# Mutational analysis of a nanobody designed against universal stress protein MSMEG_4207

The target is universal stress protein MSMEG_4207 from Actinomycetota.

Target sequence: MIVVGYSADPFGRAAVEHGIEEAKRRDTGLLVINATAGDAYVDARFARSGEVHDVEAHLQDSGVPFEIRQPVGVDATEELLTAMDSPDAELLVIGIRHRNPVGKLLLGSVAQRLLLECPKPVLAVKPHGF

Starting nanobody, numbered sequentially along the chain: QVQLQESGGGLVQAGGSLRLSCAASGQTLSRYDVGWFRQAPGKEREFVALILGSNGSTYYADSVQGRFTISRDNAETTVYLQMNSLKPEDTAVYYCAASGNGISKRAEGYDYWGQGTQVTVSS

Here is the predicted structure of the unmutated complex.
Amino acid sequence: MIVVGYSADPFGRAAVEHGIEEAKRRDTGLLVINATAGDAYVDARFARSGEVHDVEAHLQDSGVPFEIRQPVGVDATEELLTAMDSPDAELLVIGIRHRNPVGKLLLGSVAQRLLLECPKPVLAVKPHGF
Amino acid sequence: QVQLQESGGGLVQAGGSLRLSCAASGQTLSRYDVGWFRQAPGKEREFVALILGSNGSTYYADSVQGRFTISRDNAETTVYLQMNSLKPEDTAVYYCAASGNGISKRAEGYDYWGQGTQVTVSS
């Protein structure tokens, strides 16, 4: 199983696209966890209902077996690490920015925690133009 | 611990149909991803079909797409594999498998296995 940390941005889309490719290569499924937790998830629920539909349609078209989890009121890092505890989980895919808005190389706190705390391989991906 | 039992195998002519059943003793299959696998003599066990416990979505190997249908009964105690338009190449032992830990099309992703049921398709 490939676990994907999804967010409603180019980084989350890149993570899903790479997750699909890895699941096809490994003949396995995807668990997509919406990493935008708490109030952002609830506030984006009306606008994100359309975006979650678009991601779901893309996943359906891929032919890869998948589940989308949209945890509410929980720490996204903890949810991703808990999913990676599964014996069938073999890869975590996340999107990262190589530069913050001021041009410095900076990992976000979520990405840093996942890279340091996940006991299994992590694939960090960058969308083109970022 | 889940114990799985397959049934419905047998001999059938090419172009015919069979329906396999997979039942768990002592519990429902509602929380499990349930897969069908098959193994012909001298070959590795191959993926046939999958139904997800979370949402009931179904997936098929390319070789059976459009001919086989995986489903679950309303009580969620039995998973079926409806096999139509059978070919001699479908001859194998068919295994039911269940996973509570993750989504996979590989046999290694499944924790619980039935003993298998023979399907023989004659030309």

All structures and mutational effects described here come from computational prediction rather than measurement.

## Mutant 1: N101D

Introducing N101D is predicted to lower binding sharply. In the starting design, CDR3 residue N101 makes a backbone hydrogen bond to target S86 and rests against target P87, whereas the mutant cannot be placed reliably on the target. A new negative charge near target D88 may be unfavorable in this sequence context. The starting design remains the parent sequence, meaning the best design so far, on which each mutant is built.

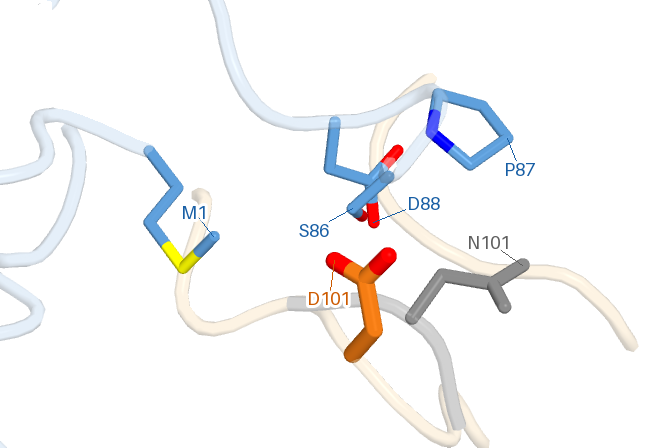
N101D overlaid on the parent's pose, with the old side chain in gray, the new one in orange and target M1, S86, P87 and D88 in blue. Only one of the repeated predictions is pictured each time, with dashes for its possible hydrogen bonds; a bond that most other predictions lack is treated as absent in the text.

## Mutant 2: L50Q/S99V/N101A

The L50Q/S99V/N101A mutant is expected to bind far less avidly than the parent sequence and is discarded. L50Q makes a hydrophobic CDR2 contact with target P65 polar. In CDR3, S99V removes the hydroxyl that bonds to target D88, and N101A shortens the side chain lying against target P87. No dependable complex emerges, and any of the three could be responsible.

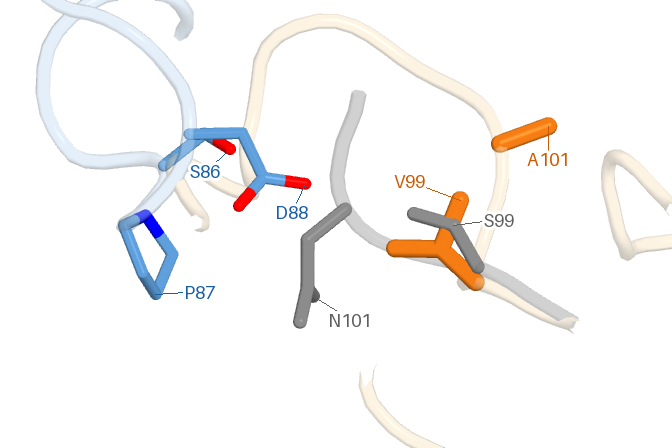
N101A and S99V overlaid on the parent's pose beside target S86, P87 and D88.

## Mutant 3: L52F/Y59F/G109Q

Modelling marks L52F/Y59F/G109Q as probably a much worse binder, with no well-defined binding mode, and it is dropped. CDR2 residue Y59 lies against target V64 and P65 and hydrogen-bonds to the backbone of target F66. Phenylalanine keeps the ring but lacks the hydroxyl for that bond. Binder L52 and G109 only graze target F66 and D88, respectively, although their larger replacements could also contribute.

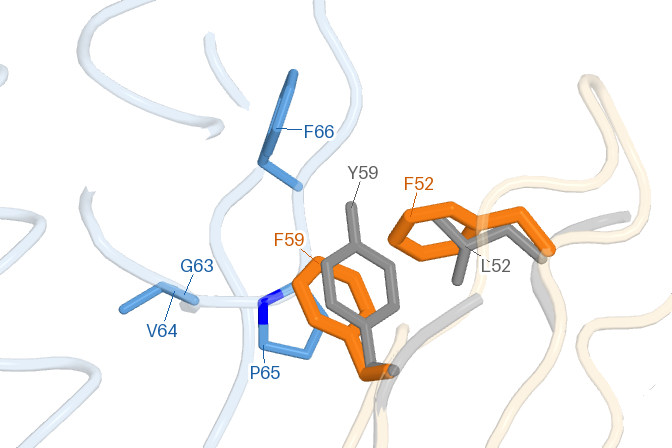
Y59F and L52F overlaid on the parent's pose near target G63, V64, P65 and F66.

## Mutant 4: S54G/Y59L/S104P

Under S54G/Y59L/S104P, predicted binding is far worse, so the parent sequence stands. Leucine offers neither the ring nor the hydroxyl that binder Y59 presents to target V64–F66. Binder S54 lightly touches target E67, and binder S104 skirts target D27–G29. Glycine and proline at these positions may alter loop flexibility, but the mutant has no reliable pose in which to examine this.

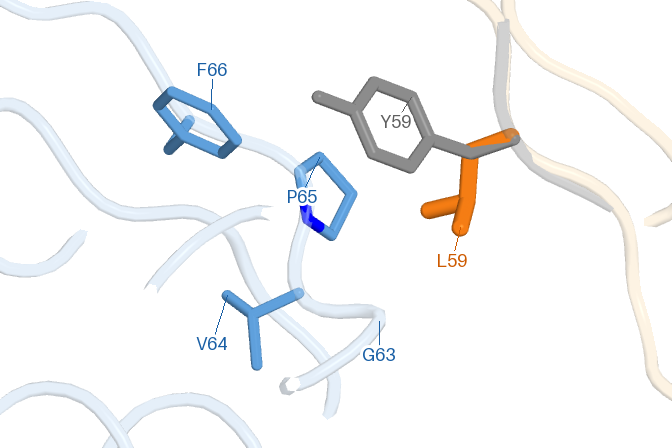
Y59L superimposed on the parent complex, with target G63, V64, P65 and F66.

## Mutant 5: Y59H/S104A/R106K

The computed effect of Y59H/S104A/R106K is a large reduction in target engagement, and the mutations are not kept. CDR3 residue R106 hydrogen-bonds to the backbone of target R26, leans on target D27 and forms a salt bridge with target E90. Lysine preserves the charge but may not span these partners as the guanidinium group does. Histidine may likewise fall short of the target F66 backbone, while S104A removes a peripheral hydroxyl. The mutant's placement is uncertain, and these effects cannot be separated.

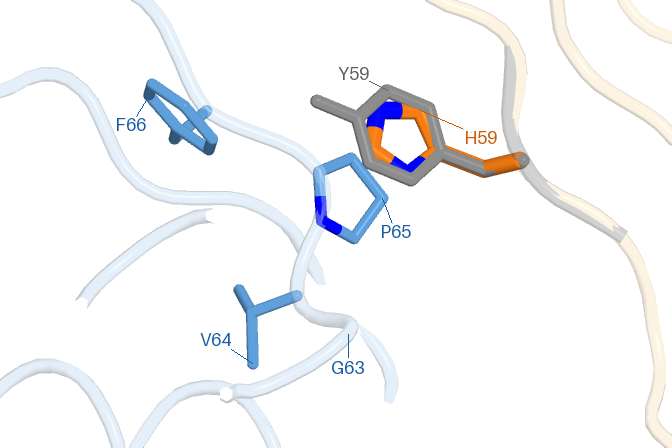
Y59H overlaid on the parent's pose beside target G63, V64, P65 and F66.

## Mutant 6: S104P/R106S/G109A

Introducing S104P/R106S/G109A is predicted to weaken binding severely, and the parent sequence is retained. No convincing complex forms in the model. Serine is short and uncharged, so it is unlikely to replace binder R106 against target R26, D27 and E90. Binder S104 and G109 make only marginal contacts, but proline and alanine could also restrict the shape of CDR3.

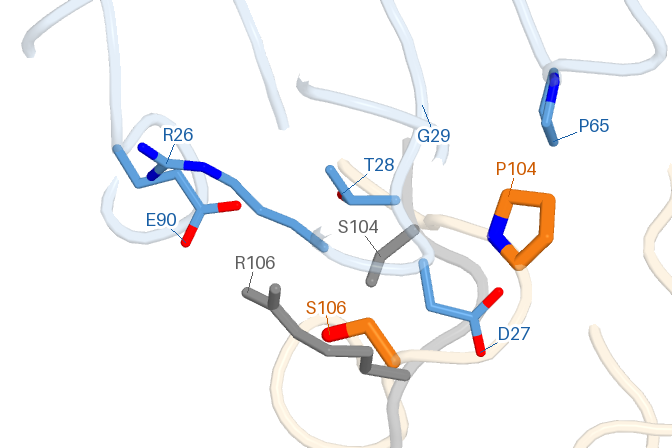
R106S and S104P overlaid on the parent's pose, with target R26, D27, T28, G29, P65 and E90.

## Mutant 7: G109S

The G109S mutant is expected to bind more avidly than the parent sequence. Both glycine and serine at this CDR3 position only brush target D88, but binder N101 now also packs against that aspartate. The benefit may therefore be indirect, with the less flexible serine settling the loop against the target. G109S is carried forward.

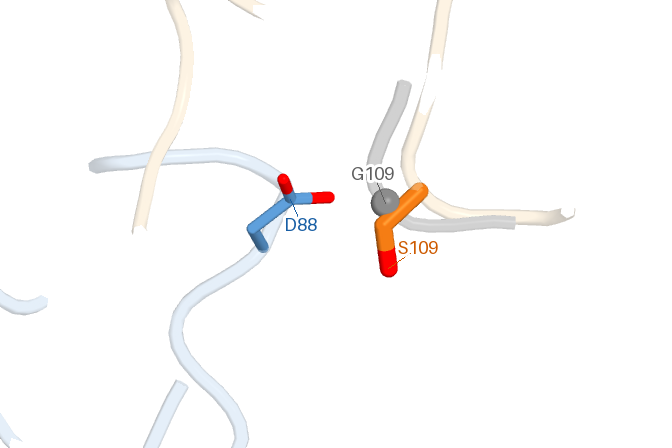
G109S beside target D88.

## Mutant 8: L50P/N101S/G102P

L50P/N101S/G102P is predicted to be a much poorer binder than the new parent sequence and is set aside. In the parent, binder L50 contacts target P65, binder N101 engages target S86–D88, and binder G102 lies at the edge of target M1, S86 and D88. The mutant has no settled pose. Two prolines could distort the backbone, and the shorter serine could lose packing.

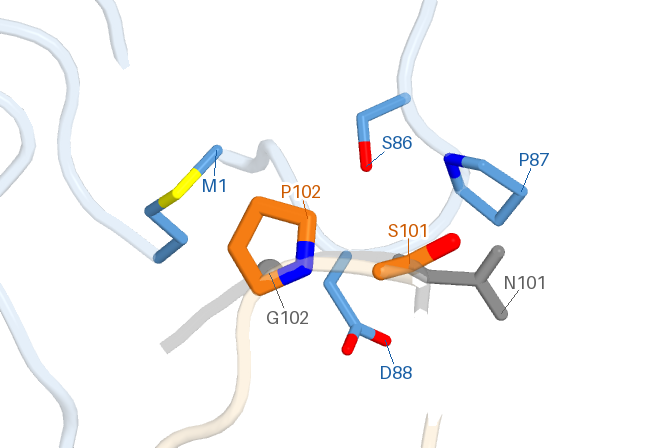
N101S and G102P superimposed on the parent complex near target M1, S86, P87 and D88.

## Mutant 9: D33N

Under D33N, modelled binding is better. This CDR1 position makes no persistent target contact as either residue. Elsewhere, binder I103 gains packing against target M1, while binder N101 loses its packing against target D88. Removing a negative charge may suit the acidic target patch or influence the conformation of CDR3, but the contacts do not establish a cause. D33N joins G109S in the parent sequence.

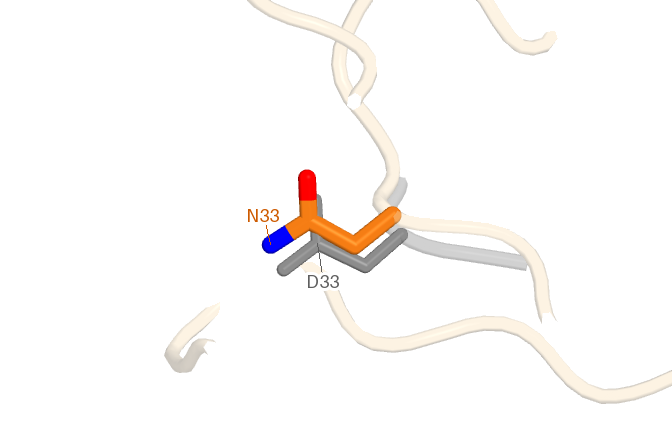
D33N, with no target residue close enough to be drawn.

## Mutant 10: N101D

With D33N/G109S in place, N101D leaves predicted target engagement comparable to that of the parent sequence. Binder N101 makes a backbone hydrogen bond to target S86 and contacts target P87. The aspartate also bonds to S86, but loses the P87 packing and brings its charge close to target D88. A new hydrogen bond from binder S104 to target T28 may offset these costs.

The mutation is not adopted here. Its contrast with mutant 1 shows that one substitution can fare very differently in two backgrounds, perhaps because D33N has already removed a negative charge.

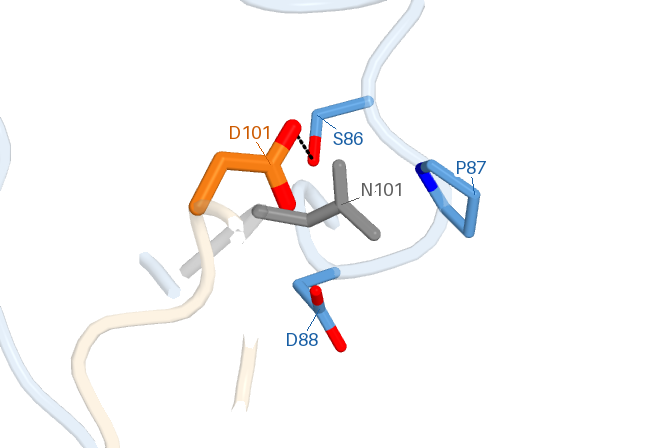
N101D beside target S86, P87 and D88.

## Mutant 11: S54D/Y59N/S104T

Introducing S54D/Y59N/S104T is predicted to lower binding greatly, leaving no trustworthy pose, and the mutant is discarded. Asparagine lacks the aromatic surface that binder Y59 sets against target V64 and P65. S54D adds an acid near target E67, and S104T adds a branched side chain next to target D27–G29. Lost packing, repulsion and crowding are all plausible causes.

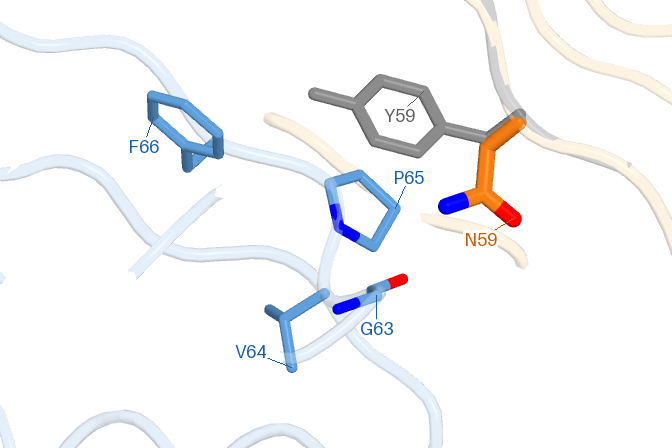
Y59N overlaid on the parent's pose near target G63, V64, P65 and F66.

## Mutant 12: L50R

The L50R mutant is expected to bind much less avidly than the parent sequence and is not kept. Binder L50 sits against the nonpolar ring of target P65, whereas the arginine variant finds no consistent placement. This single mutation isolates position 50 and suggests that a long, charged side chain is poorly accommodated at a compact hydrophobic contact.

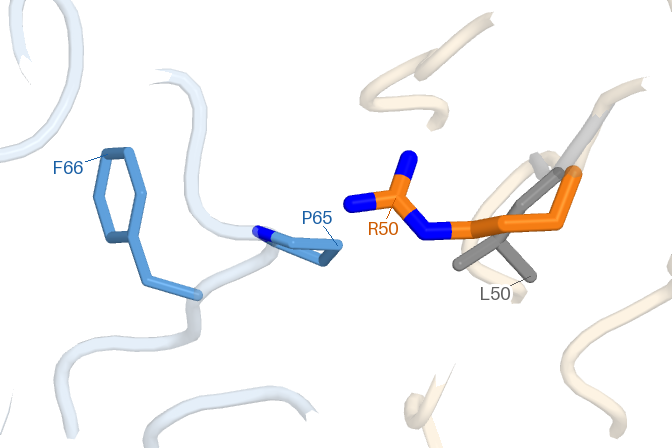
L50R superimposed on the parent complex beside target P65 and F66.

## Mutant 13: K105R

Modelling indicates that K105R is probably a neutral change. Both side chains at this CDR3 position lie against target D27 and P65. The mutant exchanges a main-chain hydrogen bond with target D27 for a bond to the backbone of target G63, and binder S104 gains one to target T28. Either long, basic residue appears to fit, and the parent sequence keeps lysine.

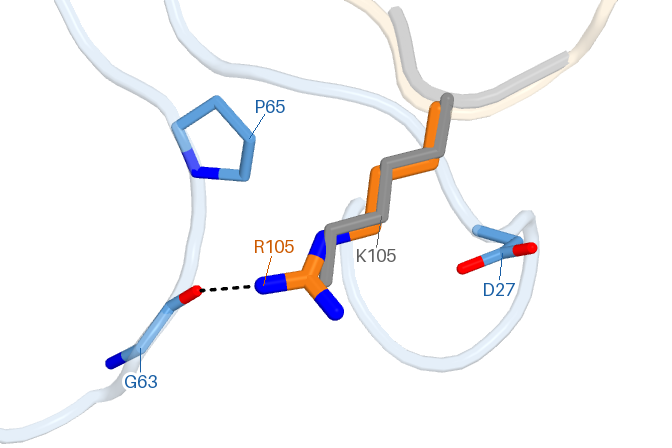
K105R with target D27, G63 and P65.

## Mutant 14: S109T

Under S109T, predicted binding is essentially unaffected. Threonine, like serine, makes only glancing contact with target D88. Binder S99 recovers the hydrogen bond to that aspartate seen in the starting design, without an evident advantage. Position 109 thus seems to accept either small hydroxyl-bearing residue, and serine is retained.

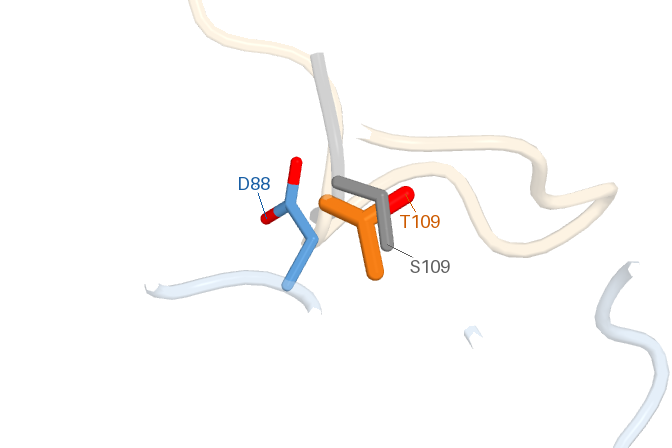
S109T beside target D88.

## Mutant 15: S104R

The computed effect of S104R is a steep drop in target engagement relative to the parent sequence, which stays unchanged. Binder S104 has little contact with target D27, T28 and G29, yet the mutant cannot be positioned reliably. Because its neighbors I103 and K105 both make backbone hydrogen bonds to this target segment, arginine may be too bulky for the close approach, despite the acidic residues nearby.

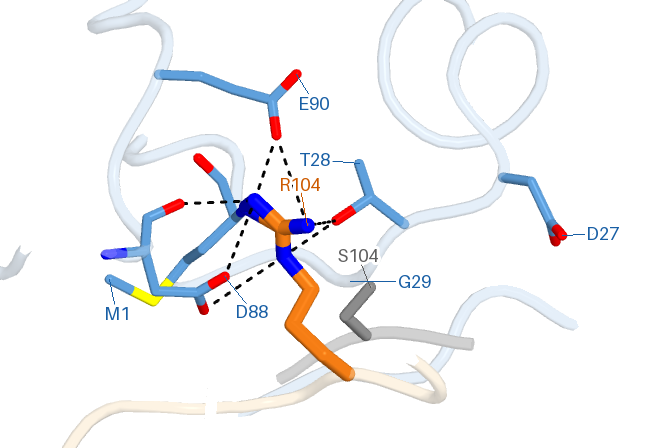
S104R overlaid on the parent's pose among target M1, D27, T28, G29, D88 and E90.

## Mutant 16: S99L/G100A/N101D

Introducing S99L/G100A/N101D is predicted to raise binding. Binder position 99 still only grazes target D88, and position 100 still has no lasting target contact. Binder D101 keeps the backbone hydrogen bond to target S86 and packs against that residue instead of P87, while binder I103 gains a backbone hydrogen bond to target D88.

These shifts suggest a subtle reseating of CDR3. N101D alone is neutral in this background, so the gain appears to need at least one of the other mutations, although neither is isolated. All three enter the parent sequence.

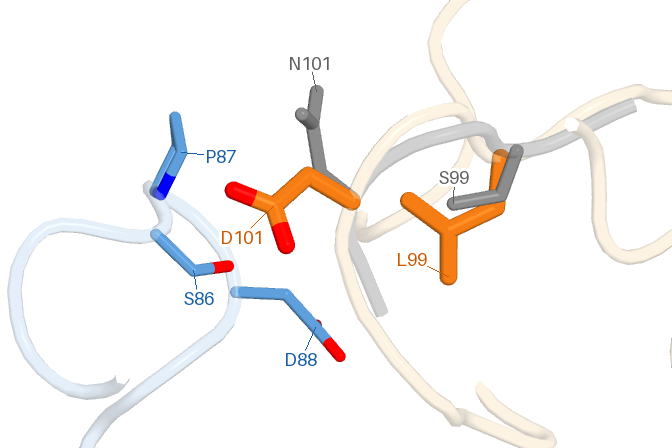
N101D and S99L beside target S86, P87 and D88.

## Mutant 17: S54D/L99W/D101S

The S54D/L99W/D101S mutant is expected to bind far less avidly than the parent sequence and is dropped. S54D places a negative charge near target E67, L99W adds a large ring near target D88, and D101S shortens the residue resting on target S86. The model yields no clear binding mode, and the loss cannot be assigned to one mutation.

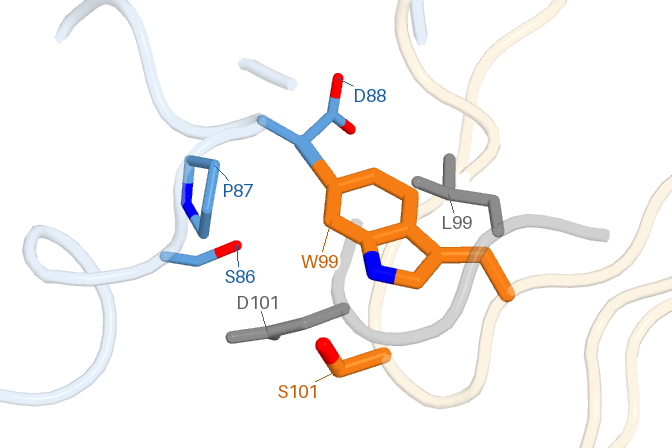
D101S and L99W overlaid on the parent's pose near target S86, P87 and D88.

## Final design: D33N/S99L/G100A/N101D/G109S

The best design overall is mutant 16. It has a confidently modelled interface and is predicted to bind far better than the starting nanobody.

Final sequence: QVQLQESGGGLVQAGGSLRLSCAASGQTLSRYNVGWFRQAPGKEREFVALILGSNGSTYYADSVQGRFTISRDNAETTVYLQMNSLKPEDTAVYYCAALADGISKRAESYDYWGQGTQVTVSS

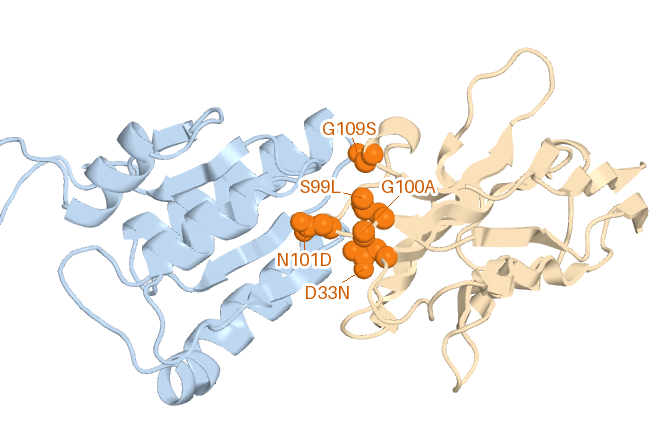
The final complex, with the target in pale blue, the binder in pale orange and the side chains that differ from the start as orange spheres.

## What the predictions favor against this target

The modelled interface rests mainly on CDR3. Binder I103, which is never varied, packs against target M1, G29 and P65–E67 and makes backbone hydrogen bonds to target T28, G29 and D88. Long, basic side chains suit the adjacent acids: lysine or arginine at binder position 105 against target D27, and arginine at 106 reaching target E90. In CDR2, the predictions favor hydrophobic L50 against target P65, and Y59 with its ring on target V64 and P65 and its hydroxyl at the F66 backbone. Every replacement of binder Y59 or R106 fares badly, although always alongside other mutations.

The predicted gains arise around this core. They favor serine or threonine at binder position 109, with serine hydrogen-bonding to target D88 in the final model, neutral asparagine at 33, and L99, A100 and D101 as a set. The predictions argue against arginine at binder positions 50 and 104, and against N101D alone in the starting background. Less conclusively, they also disfavor new prolines at the interface and an acid at binder position 54, next to target E67.